Interviewer: A tyrosine on one strand of the target meets both a helix and a strand of our minibinder. The target is a DUF3219 family protein from Alkalicoccobacillus: MSEQIPITINDTQVIAKQCWEDEKGHAKIIGVIFDVTHEQYHDIAVLLYKNDFLITFPSKKLSFQATIHTYSTSITNLYHEGEVGEFKVEFIEKL

The binder starts as: MDEILDEMFNEIAQPFSKEERREFRRLFRRLKRQVKKLGIKEKVETLTLSGEREEKKLILSVEFKTKKKIYRVIVRVEGGKEEEEVEEENQ

Modelled complex:
């Protein structure tokens, strides 16, 4: 059962199909998984190029400054143009 | 295959610092060498490339899923020490 969870990264909203919270020491970690079309890859890469992010969870009224802890991308059906990729990003709170 | 992996690497390296990107590039070259040694001849259904940063440790990994097997190459550096791990798993 997949969920549609809106999350705002700076001024850009993405809809996560999975989201989790974790901690490392006293720092909060927020992980998200979302799909990106081939046409969106550049815009997402540009968004994530920044070193500082404001992460907002509207449903929990939670907001914090973060940097990226992990970033991975997966491609299925490698021989098809326009294939949708899956992105996994973990943001770690800046203290 | 090599071109796709290069594109994926260029994308996942962007959020890291200039110094971290230089180290990730070095790890990526070692990772590609190991991928060539695997000689994967099966159709690859899913390709995943991941980068991770944790204080003084950088980890770069790739996973190839075929119909019958999963192949993984993991390269890491911590305190100037580089390590690599290659795994094959039936599914």
């Amino acid at each position: 059962m997949s969920e549609q969870i809106p999350i705002t990264i700076n001024d850009t909203q993405v809809i996560a199909k999975q989201c989790w919270e974790d901690e490392k020491g006293h720092a909060k970690i927020i992980g998200v998984i979302f799909d990106v079309t081939h046409e969106q890859y550049h815009d997402i890469a540009v968004l994530l190029y920044k070193n500082d992010f404001l992460i907002t969870f509207p449903s929990k009224k939670l907001s914090f400054q973060a940097t990226i802890h992990t970033y991975s991308t997966s491609i299925t059906n490698l021989y098809h143009e326009g294939e949708v990729g899956e992105f996994k990003v973990e943001f770690i709170e800046k203290l | 295959m090599d071109e796709i992996l290069d594109e994926m690497f260029n994308e996942i390296a962007q959020p890291f610092s200039k110094e971290e990107r230089r180290e990730f590039r070095r790890l990526f070259r070692r990772l590609k060498r190991q991928v060539k040694k695997l000689g994967i001849k099966e159709k690859v259904e899913t390709l995943t490339l991941s980068g991770e940063r944790e204080e003084k440790k950088l980890i770069l990994s790739v996973e190839f899923k075929t119909k019958k097997k999963i192949y993984r190459v993991i390269v890491r550096v911590e305190g100037g020490k580089e390590e690599e791990e290659v795994e094959e798993e039936n599914q």

How do they fit together?

Designer: That residue is the target's Tyr71. The binder's first strand pairs with the strand carrying it, while its first helix lies against target Tyr41, Leu48, Tyr49 and Tyr71. All structures and outcomes here are computed predictions about the interface, not measurements.

Interviewer: What happens on changing the binder's glutamate 54 to tyrosine?

Designer: Predicted binding is stronger, and this variant becomes the current lead. A salt bridge to target Lys24 goes, but the ring still rests against Lys24 and His69 and also reaches Ile92. The broader packing probably outweighs the lost charge.

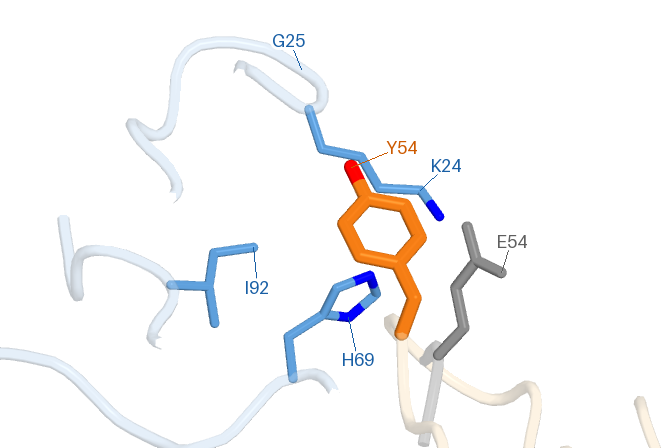
Glutamate 54 (gray) to tyrosine (orange), with target Lys24, His69 and Ile92 in blue. These views use one predicted model apiece and draw its polar contacts as dashes; the discussion ignores those that don't recur across predictions.

Interviewer: And glutamate 11 to aspartate with leucine 47 to isoleucine?

Designer: Predicted affinity falls sharply. The shorter aspartate keeps a hydrogen bond to target Tyr41 but loses Phe87, while isoleucine retains leucine's contacts. That hardly explains so large a drop.

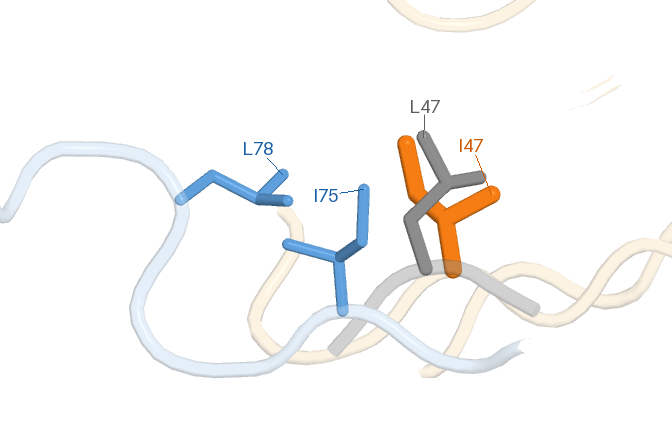
Leucine 47 to isoleucine, beside target Ile75 and Leu78.

Interviewer: What about tyrosine 54 to aspartate and lysine 67 to proline?

Designer: The modelled interaction gets weaker. Aspartate forms a salt bridge with target Lys24 but gives up His69 and Ile92, and binder Glu52 loses its own bridge to that lysine. The proline makes no lasting target contact, though it could affect the binder's fold.

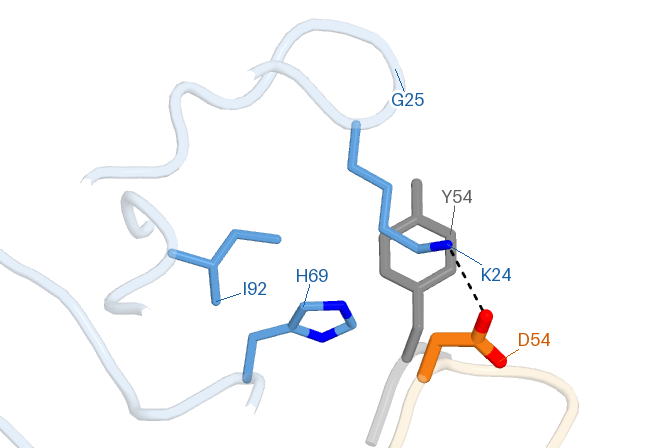
Tyrosine 54 to aspartate, near target Lys24, His69 and Ile92.

Interviewer: Glutamate 11 to aspartate with arginine 53 to asparagine?

Designer: This is expected to be a weaker binder. Aspartate hydrogen-bonds to target Tyr41 and Tyr49 but loses glutamate's packing. Asparagine keeps the backbone pairing with target His69 while dropping bonds to Thr67 and Ile68. Both may be too short.

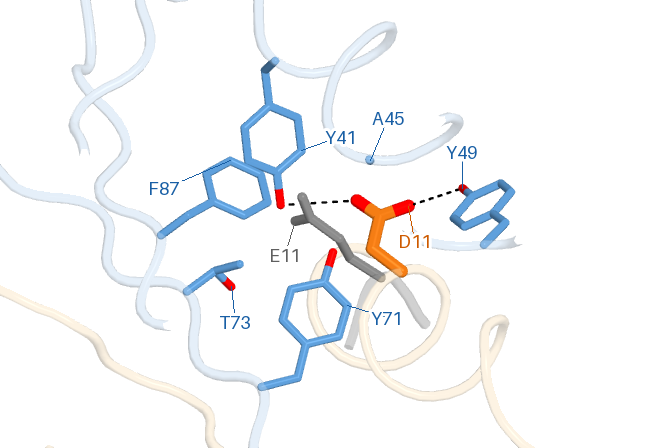
Glutamate 11 to aspartate, with target Tyr41, Tyr49 and Phe87.

Interviewer: Methionine 8 to glutamine and proline 15 to valine?

Designer: Predicted affinity rises, so both join Tyr54 in the current lead. Glutamine hydrogen-bonds to the backbone and side chain of target Thr73. Valine keeps proline's contacts with target Ile68 and Tyr71 and adds Leu48 and Tyr49, plausibly filling that hydrophobic patch better. Either change, or both, could be responsible.

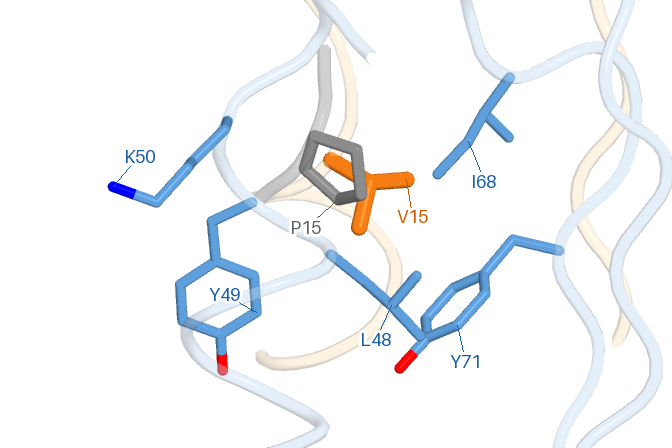
Proline 15 to valine, among target Leu48, Tyr49, Ile68 and Tyr71.

Interviewer: How about valine 15 to leucine with leucine 49 to phenylalanine?

Designer: Predicted binding is much weaker. Leucine touches the same patch as valine, but position 49 loses its backbone hydrogen bond to target Ser72, and binder Gln8 loses its bond to the target's Thr73 backbone. The extra bulk may disturb the fit.

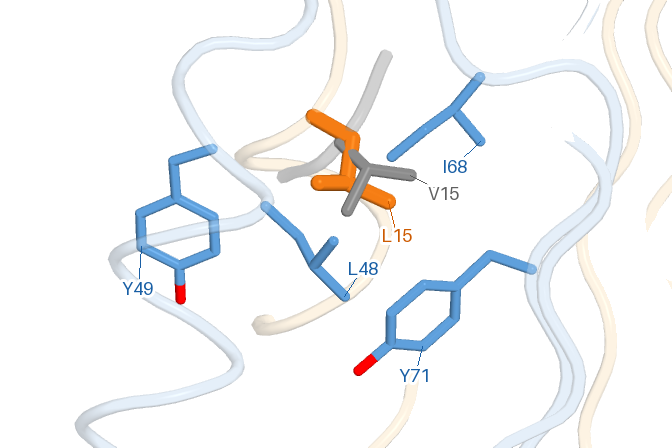
Valine 15 to leucine, among target Leu48, Tyr49, Ile68 and Tyr71.

Interviewer: Threonine 48 to glutamate?

Designer: Predicted affinity falls. A hydrogen bond to target Ser74 gives way to simple contact and a salt bridge with Lys88. Threonine favors strands, and the new charge pair apparently doesn't compensate for losing it.

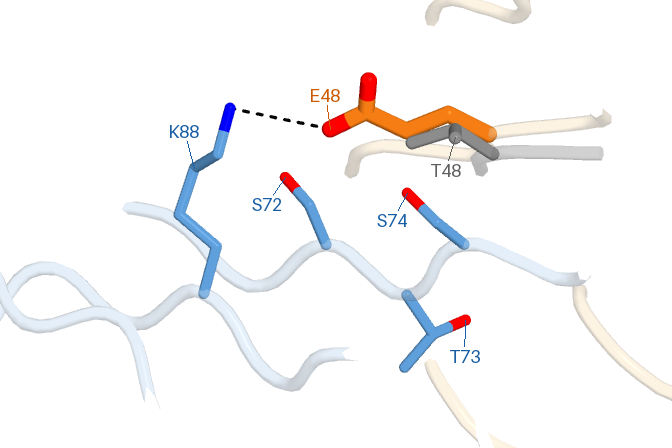
Threonine 48 to glutamate, near target Ser74 and Lys88.

Interviewer: Valine 15 to glutamate, together with glutamate 45 to lysine?

Designer: The modelled interaction gets far weaker. Glutamate meets the same hydrophobic residues as valine, where sheltering a charge from water is probably costly. Lysine gains a backbone pairing with target Asn77, but its own effect can't be separated out.

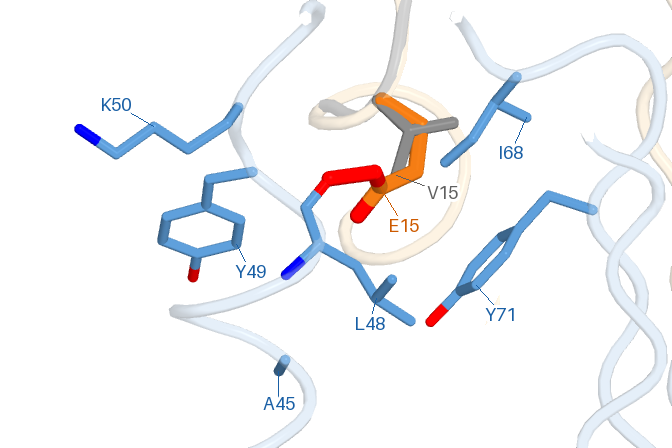
Valine 15 to glutamate, among target Leu48, Tyr49, Ile68 and Tyr71.

Interviewer: What of valine 15 to isoleucine and leucine 47 to tyrosine?

Designer: That variant is expected to be a much weaker binder. Isoleucine preserves valine's contacts, but target Leu78 loses its packing with binder positions 1, 44 and 47. Perhaps the tyrosine ring is too large for that cluster.

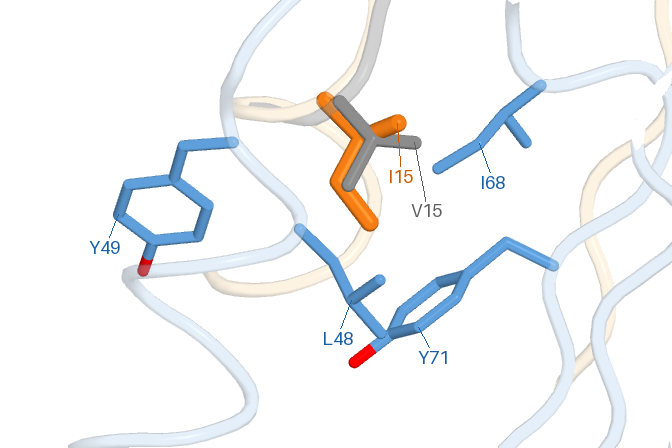
Valine 15 to isoleucine, among target Leu48, Tyr49, Ile68 and Tyr71.

Interviewer: Glutamate 11 to tyrosine?

Designer: Predicted binding is weaker. The ring lies against target Tyr41 without glutamate's hydrogen bond, and binder Val15 loses touch with target Tyr49. Packing alone seems a poor substitute here.

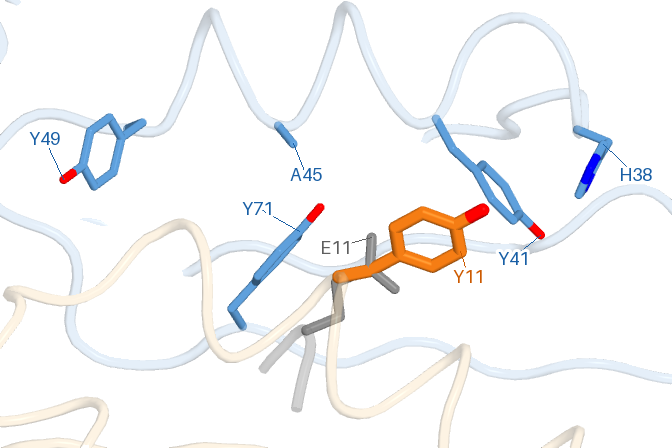
Glutamate 11 to tyrosine, with target Tyr41, Tyr49 and Tyr71.

Interviewer: Phenylalanine 16 to tryptophan plus leucine 49 to lysine?

Designer: Predicted affinity falls steeply. Tryptophan settles against target Ile68, and lysine hydrogen-bonds to target Tyr41 and Thr73, but binder Gln8 loses its bonds to that threonine. Lysine may be displacing a useful partner while partly burying a charge.

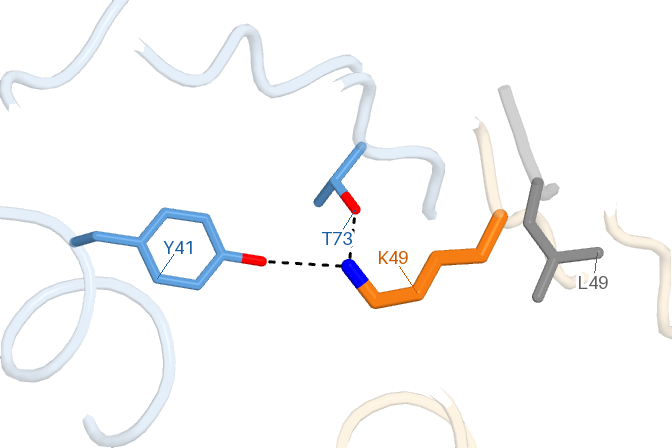
Leucine 49 to lysine, beside target Tyr41 and Thr73.

Interviewer: And glutamate 11 to valine with tyrosine 54 to glutamine?

Designer: The modelled interaction gets much weaker, and the binder shifts on the target. Valine touches target Tyr41 and Phe87, but its side chain cannot hydrogen-bond, and glutamine finds no stable partner. Loosening both sites may explain the movement.

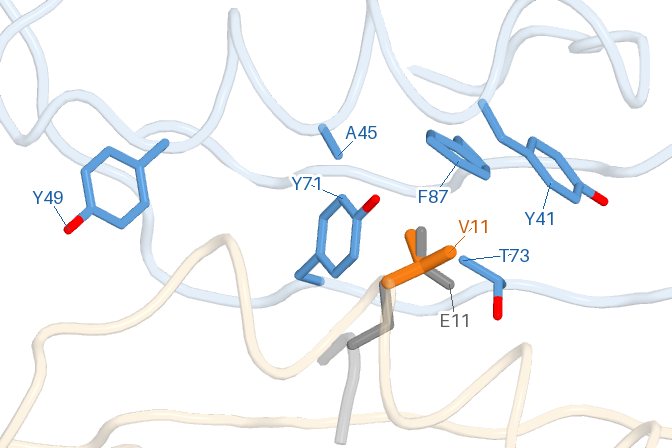
Glutamate 11 to valine, with target Tyr41, Tyr71 and Phe87.

Interviewer: Valine 44 to isoleucine?

Designer: Predicted binding is essentially unchanged, so valine stays. Both residues rest on target Leu78 and bond to Tyr79 through their backbone, so the extra carbon seems to add little.

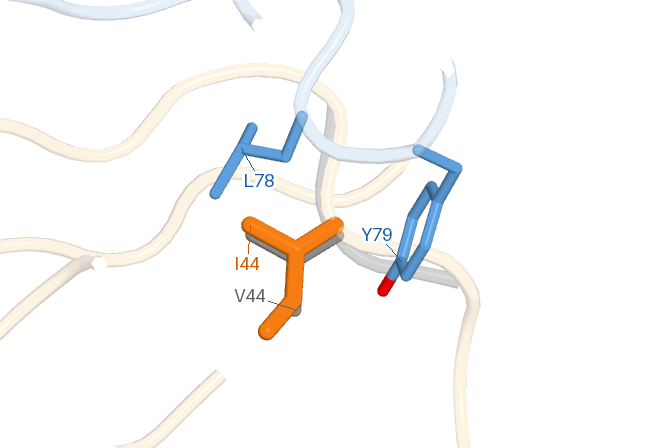
Valine 44 to isoleucine, beside target Leu78 and Tyr79.

Interviewer: Glutamine 8 to methionine with leucine 47 to isoleucine?

Designer: There is a large fall in predicted affinity. Methionine lies along target Thr73, Ser74 and Ile75 without glutamine's hydrogen bonds, and binder positions 1 and 47 lose target Leu78. Both variants containing Ile47 fare badly, although neither isolates it.

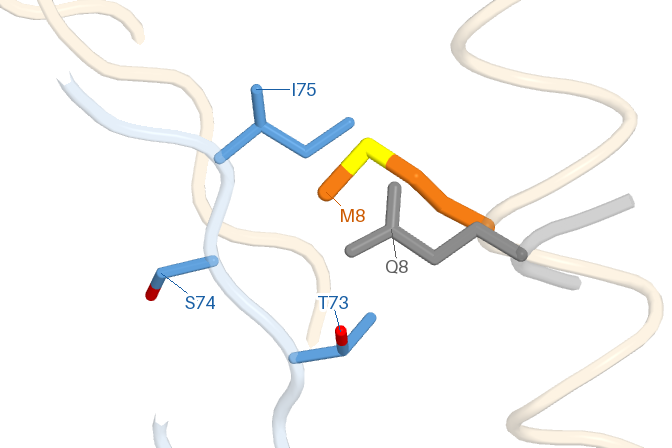
Glutamine 8 to methionine, along target Thr73, Ser74 and Ile75.

Interviewer: What does isoleucine 4 to aspartate do?

Designer: It makes predicted binding weaker. Isoleucine nestles against target Leu78, whereas aspartate only grazes it, and binder Met1 loses that contact too. A short, charged side chain is probably a poor neighbor for leucine.

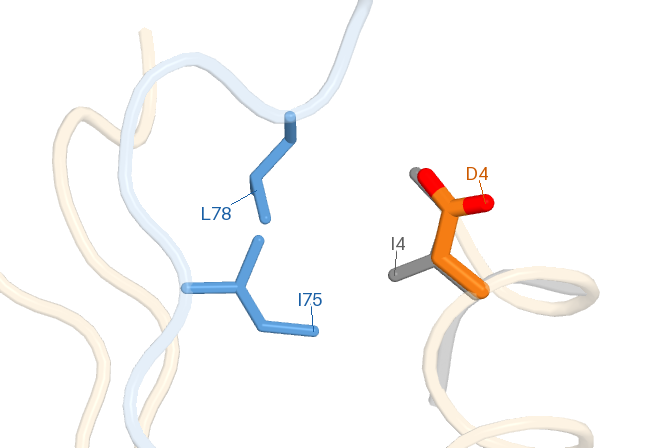
Isoleucine 4 to aspartate, near target Ile75 and Leu78.

Interviewer: Glutamate 11 to asparagine and serine 50 to alanine?

Designer: The result is expected to be a far weaker binder. Asparagine scarcely reaches target Tyr41 and loses the hydrogen bond, while alanine still contacts target Ser72. That points toward position 11 without clearing the alanine.

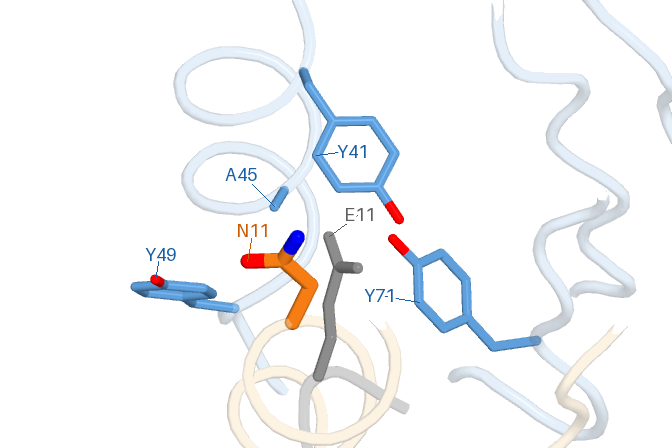
Glutamate 11 to asparagine, with target Tyr41, Tyr49 and Tyr71.

Interviewer: Which design comes out best overall?

Designer: The one combining glutamate 54 to tyrosine, methionine 8 to glutamine and proline 15 to valine. Its predicted binding is much stronger than the starting design's, and its interface is modelled with confidence: MDEILDEQFNEIAQVFSKEERREFRRLFRRLKRQVKKLGIKEKVETLTLSGERYEKKLILSVEFKTKKKIYRVIVRVEGGKEEEEVEEENQ

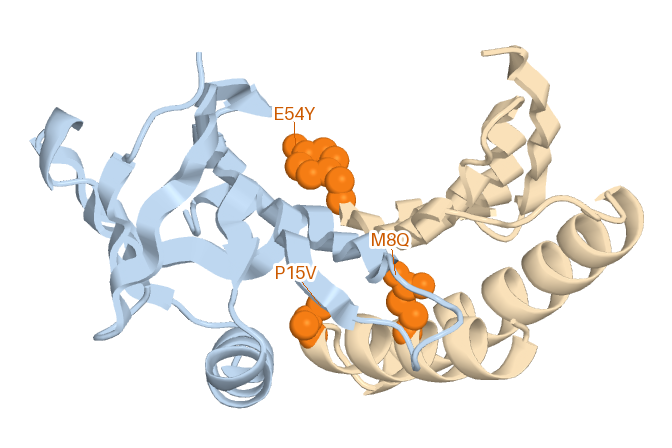
The whole final complex, with the target pale blue, the binder pale orange and the changed side chains Gln8, Val15 and Tyr54 as orange spheres.

Interviewer: So what does this target want from a binder?

Designer: The predictions favor a strand whose positions 47, 49, 51 and 53 pair with the backbone of target Ile75, Thr73, Tyr71 and His69. Along it, they prefer threonine at 48 for target Ser74, an aromatic ring at 54 against target Lys24, His69 and Ile92, and possibly arginine's long reach at 53.

On the helix, they favor glutamine at 8 bonding to target Thr73, glutamate at 11 bonding to target Tyr41, and a compact hydrophobic residue at 15. Nonpolar side chains at binder positions 1, 4, 44 and 47 surround target Leu78.

They discourage aspartate at 4, tyrosine at 11 and glutamate at 48. Less certainly, because these changes come in pairs, they argue against shortening 11, adding charge or bulk at 15 or 49, and replacing leucine at 47.